Fitting a minibinder to a bacterial AAA domain-containing protein

This site on a bacterial AAA domain-containing protein posed a mixed chemical problem. A binder had to cover nonpolar side chains, satisfy the backbone of a strand and accommodate charged residues nearby. The starting minibinder, 71 residues long, laid its first helix against the target and paired its first strand with the target's.

Target sequence: MKTILRKRYLDRMIDLKDTPDIKIITGIRRSGKSQLMQAYVEYLQAHFNSANIIYVDYMDLAFEEIKEYHALHNYVEERYQAGKENYVFIDEVQMCPGFELAVNSLYAKRKYDIYLRNCK

Starting binder: DQDSLATLIKRVVELADEVADADDDDDGEFWLYITRIRNNGRSFVVETEYDADNAPEVVALLEALLREVSQ

Predicted starting complex, target first:
Amino acid sequence: MKTILRKRYLDRMIDLKDTPDIKIITGIRRSGKSQLMQAYVEYLQAHFNSANIIYVDYMDLAFEEIKEYHALHNYVEERYQAGKENYVFIDEVQMCPGFELAVNSLYAKRKYDIYLRNCK
Amino acid sequence: DQDSLATLIKRVVELADEVADADDDDDGEFWLYITRIRNNGRSFVVETEYDADNAPEVVALLEALLREVSQ
């Protein structure tokens, strides 16, 4: 139903692909942020055979053991694949104590395209 | 500096909560920001992409807070 809004933001995400920026996606009303990140992941997987997707979703109990920034950093590093394009997505990032330290460390390694989302 | 980048990342992520708390009034309107942070070797660069059509008062608050962070 909100396809038009998702499409223009998806096009913007595609324009920002592989830039040296940390990308932080914020918004409040409708939960289109979740749909946007999923659509972008689907785009990457459909168009780039060398895309390695590293996805953490703090709303999902499957990730409940990643309790703080050391665990988050290690989770990402364990899934790094040399020779591939490594895309890191951390959904509800604010739920991770010290997340900024993990993100800064990963950014400094210059080998990840990093996307963060926060939601209330 | 390295500590400053981590602080900036944290502040930008927290900004969304501050902006969200300021906007209590809509008709199911949808709005979204994409904020980019990078270190260009001399300074930290912060740039925000947003849909101004949906929440001009939220955009104004976001811009004021980002000026504070950007120095």

All structures and outcomes here reflect a computer model's picture of the interface, and none was measured in a laboratory. Each candidate was made from the incumbent, the best design so far, and compared with it. Residues belong to the binder unless marked as the target's.

1. The candidate with V13I, D26N, L32H and R36E underperformed badly in silico. On the helix, I13 kept the packing of V13 but lost a hydrogen bond to target N118. On the strand, H32 traded a hydrogen bond to target Y9 for one to target G27, and E36 put negative charge beside target D21. Repulsion plausibly contributed, although no substitution was isolated.

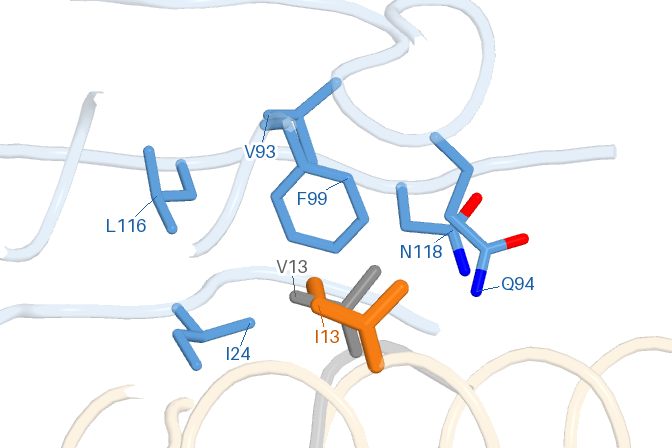
V13I near target I24, V93, F99 and N118, with the old side chain gray, the new one orange and target residues blue. The close-ups each come from a single predicted structure, whose polar contacts are dashed; the description keeps to bonds found in a majority of the models.

2. Q2E, D17T, D24K and I37P together were predicted to be very harmful. I37 had paired with the backbone of target I22 and rested against target I24. Proline, which lacks an amide hydrogen, kept neither contact. The pose shifted and Y33 lost its pairing with target T26, suggesting a disrupted strand.

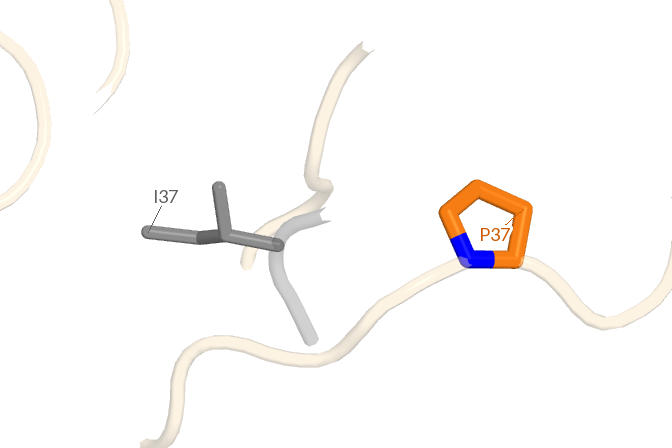
I37P, with the old binder laid onto the new pose and no target residue close enough to draw.

3. With D21L, E29R and D51W, predicted affinity was far lower. D21 had formed a salt bridge with target K120, and D51 another with target R8. Their nonpolar replacements could form neither, but the candidate had no reliable pose from which to identify a cause.

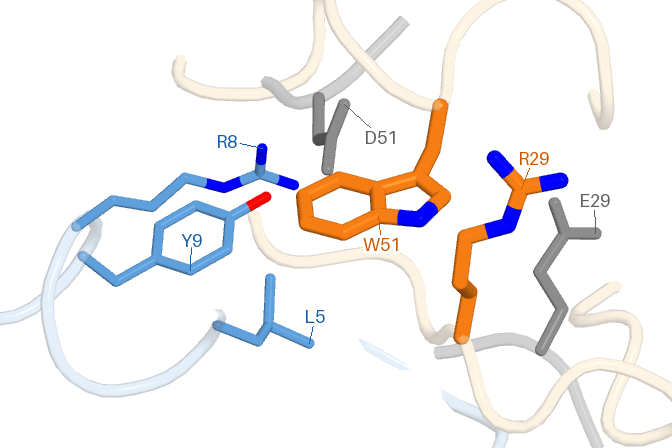
D51W and E29R laid onto the earlier pose, with target L5, R8 and Y9.

4. The combination of I9L, A20M, L32M and F44W outperformed the starting design in silico and became the incumbent. A20 had only grazed target K120, whereas the longer M20 reached target T26, N118, C119 and K120. W44 met target Y107, where F44 had made no lasting contact. L9 stayed against target I22 and V103, and M32 against target Y9 and I25. Added coverage was a likely reason, though the credit belonged to the group.

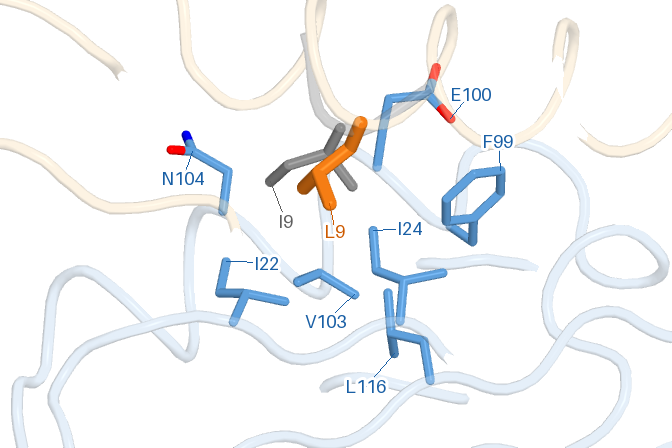
I9L among target I22, E100, V103 and N104.

5. L9F alone was expected to hurt severely. Leucine had nestled against target I22, E100 and V103, while the ring lay against target I24, F99 and L116. Binder L5 also lost target I22 and Y107. A larger, rigid side chain apparently disturbed the seating of the helix.

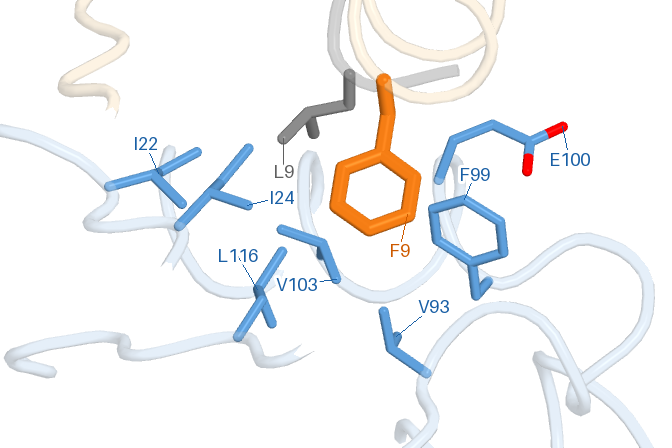
L9F among target I22, I24, F99, V103 and L116.

6. R36V was predicted to be harmless but no improvement, and the incumbent stayed. Valine kept the packing against target L16 and D21. It gave up a salt bridge to target D21 but also removed a positive charge near target R12, so the two effects may have cancelled.

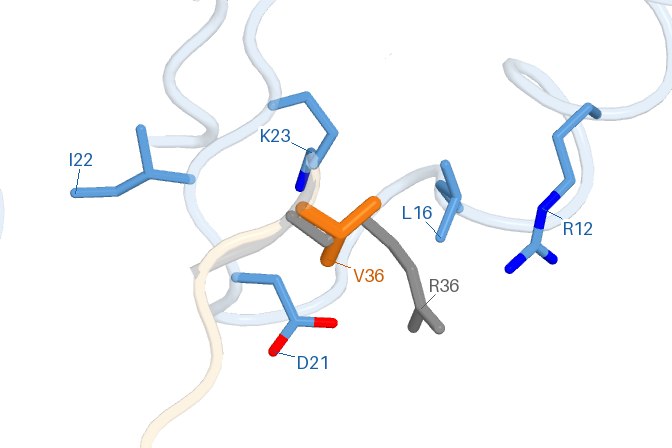
R36V near target R12, L16 and D21.

7. Predicted affinity fell sharply with F30W, Y33E, I34N and T35M. W30 left target K2 and L5 for target R6, I28, R29 and S31. I34 had packed against target Y9, whereas polar N34 only skimmed the surface. Positions 33 and 35 kept their backbone pairing, which suggested that pairing alone was insufficient.

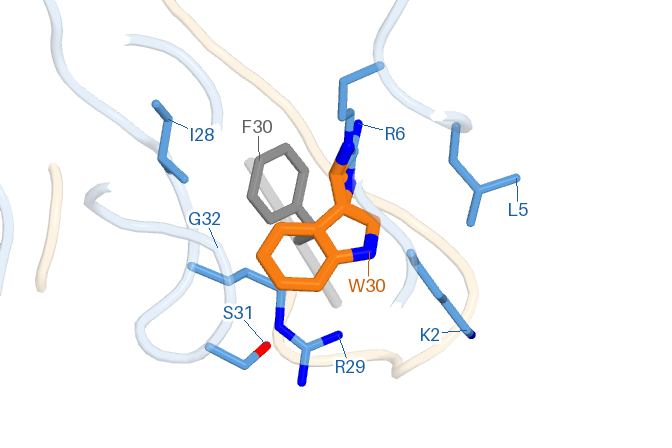
F30W among target K2, L5, R6, I28 and R29.

8. G28E, T35M and Y50S were jointly predicted to be harmful. M35 added packing against target I24 and T26, but M20 lost target T26, perhaps through crowding. The loop residues E28 and S50 lost the faint contacts of their predecessors.

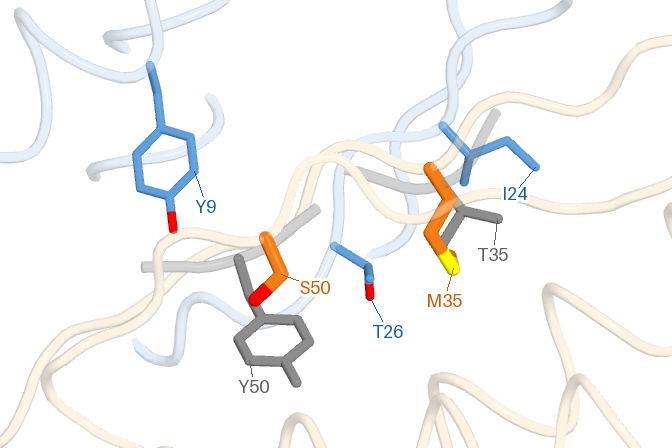
T35M and Y50S, with target Y9, I24 and T26.

9. Y33V was predicted to be helpful and was carried forward. Valine gave up the tyrosine's packing against target T26 but kept the backbone hydrogen bond, while A6 gained target N104 and D17 gained target Q94. A small, β-branched residue may have suited the strand and let the helix settle.

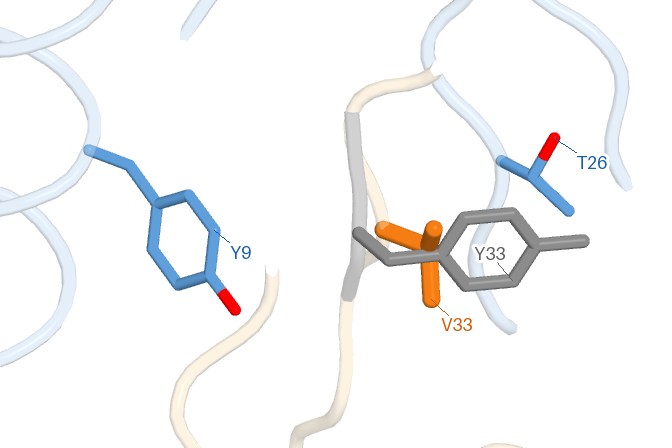
Y33V, with target Y9 and T26.

10. The candidate carrying K10L, E29D, F30L and I34P fell far below the incumbent in silico. L10 added target F99, but L30 exchanged target K2, L5, Y9 and S31 for target R6 alone. P34 lost the isoleucine's contact with target Y9, and D51 its hydrogen bond to the same tyrosine. Proline may again have distorted the strand.

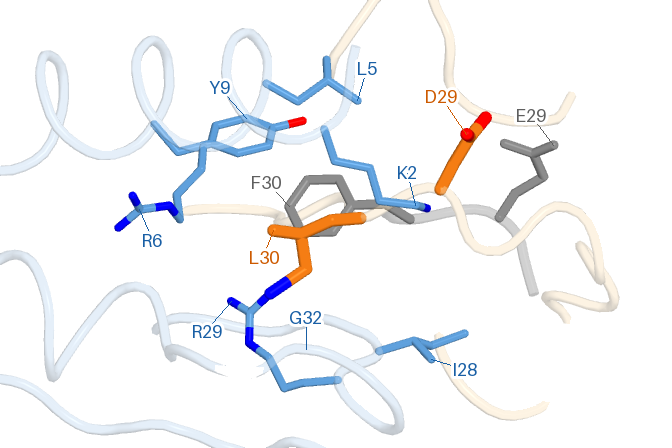
F30L and E29D near target K2, L5, R6 and Y9.

11. D17Q, F30D and I37V raised predicted affinity, and this candidate became the incumbent. In place of aromatic packing, D30 formed a salt bridge with target K2 and a hydrogen bond to the backbone of target R30. Nearby D23 gained a salt bridge with target R30. Q17 kept a hydrogen bond to target N118, and V37 its pairing with target I22. Acidic residues seemed to suit this basic patch, although F30D was never tested alone.

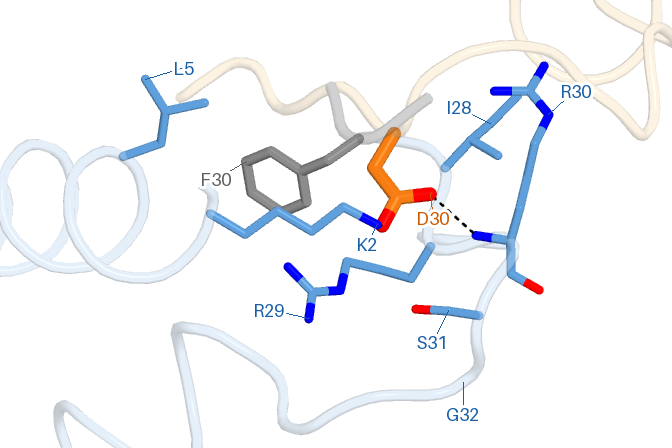
F30D near target K2, I28, R29 and R30.

12. Y50M underperformed in silico. Both residues only brushed target Y9, and D30 even gained a hydrogen bond to target S31, so the contacts did not explain the decline. The tyrosine may have supported the binder's own loop.

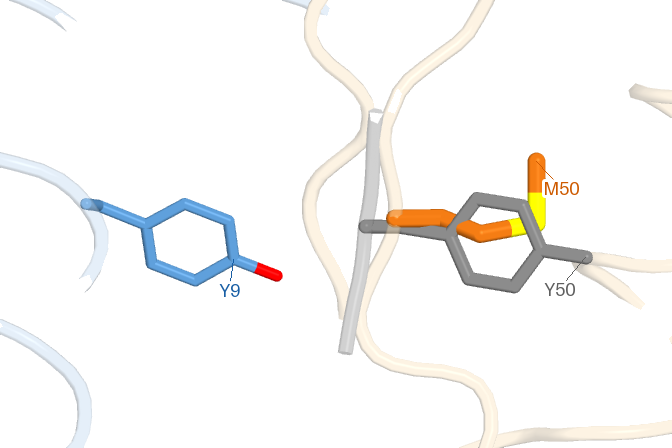
Y50M beside target Y9.

13. Together, Q2N, L5A, R36L and D51S were expected to hurt. A5 lost the leucine's packing against target I22 and Y107, and S51 lost the salt bridge to target R8 and the hydrogen bond to target Y9. These losses seemed likelier causes than R36L, since valine had been tolerated at that position.

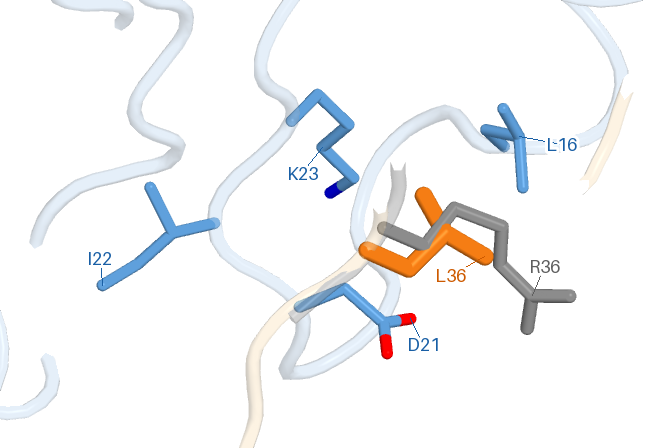
R36L near target L16, D21 and K23.

14. N54W lowered predicted affinity greatly. The loop asparagine had scarcely reached target L5, whereas tryptophan packed against target Y9. That added contact left the result unexplained, though the bulky ring might have strained the loop.

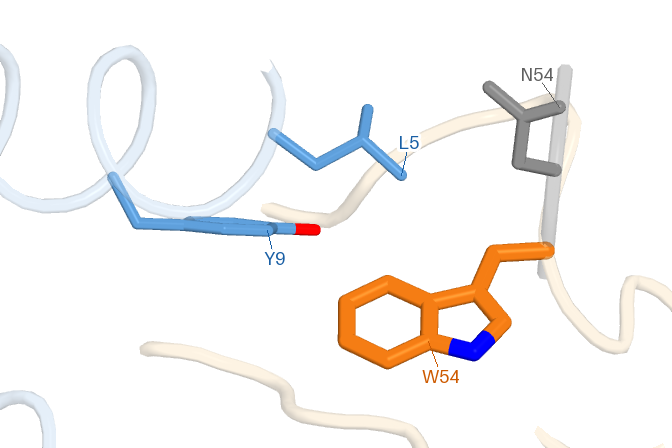
N54W near target L5 and Y9.

15. R38M left predicted affinity essentially unchanged and was not retained. Methionine lay against target D21 as arginine had, suggesting that the positive charge contributed little there.

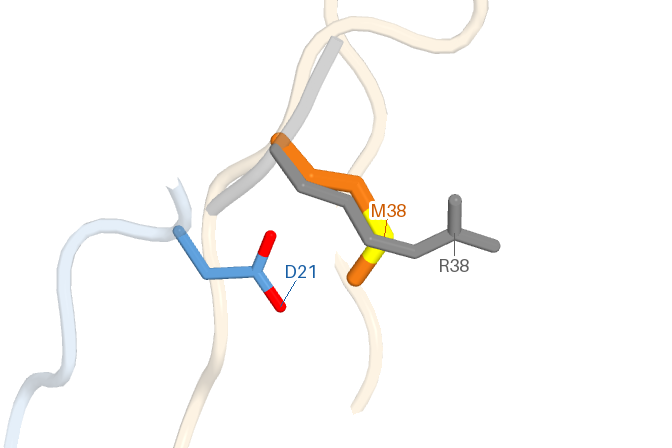
R38M beside target D21.

16. L9R was predicted to be severely harmful. Leucine had contacted target I22 and V103, whereas the arginine candidate yielded no dependable pose. Placing a long, charged side chain among nonpolar residues was presumably too costly.

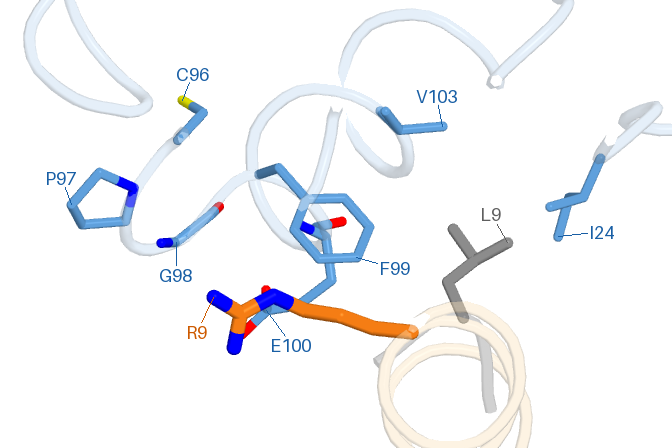
L9R laid onto the earlier pose, with target I24, F99, E100 and V103.

The best design was candidate 11, which carried I9L, D17Q, A20M, F30D, L32M, Y33V, I37V and F44W. It far outperformed the starting design in silico, and its interface was predicted with confidence.

Final binder: DQDSLATLLKRVVELAQEVMDADDDDDGEDWMVITRVRNNGRSWVVETEYDADNAPEVVALLEALLREVSQ

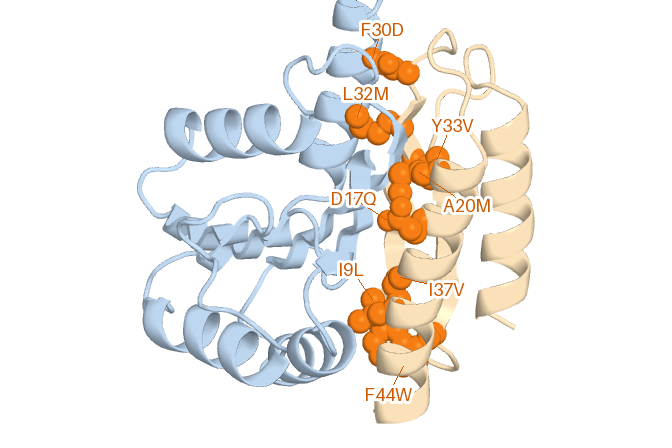
The final complex, with the target pale blue, the binder pale orange and side chains that differ from the start as orange spheres.

The predictions favored a helix with aliphatic side chains: L5 and L9 against target I22, V103 and Y107, V13 against target V93 and F99, and a long M20 reaching target I28 and C119. They also favored an unbroken strand paired with target I22, I24, T26 and I28, with compact valine at 33 and nonpolar M32 and I34 against target Y9. In the best design, W44 covered target Y107, while acidic D21, D23, D30 and D51 met target K120, R30, K2 and R8, respectively. Positions 36 and 38 tolerated the loss of their charge.

The predictions disfavored phenylalanine or arginine at 9, methionine in place of Y50 and tryptophan at 54. On weaker evidence from combined substitutions, they also argued against proline in the strand, an acid at 36, shortening L5 and removing the carboxylate at 51.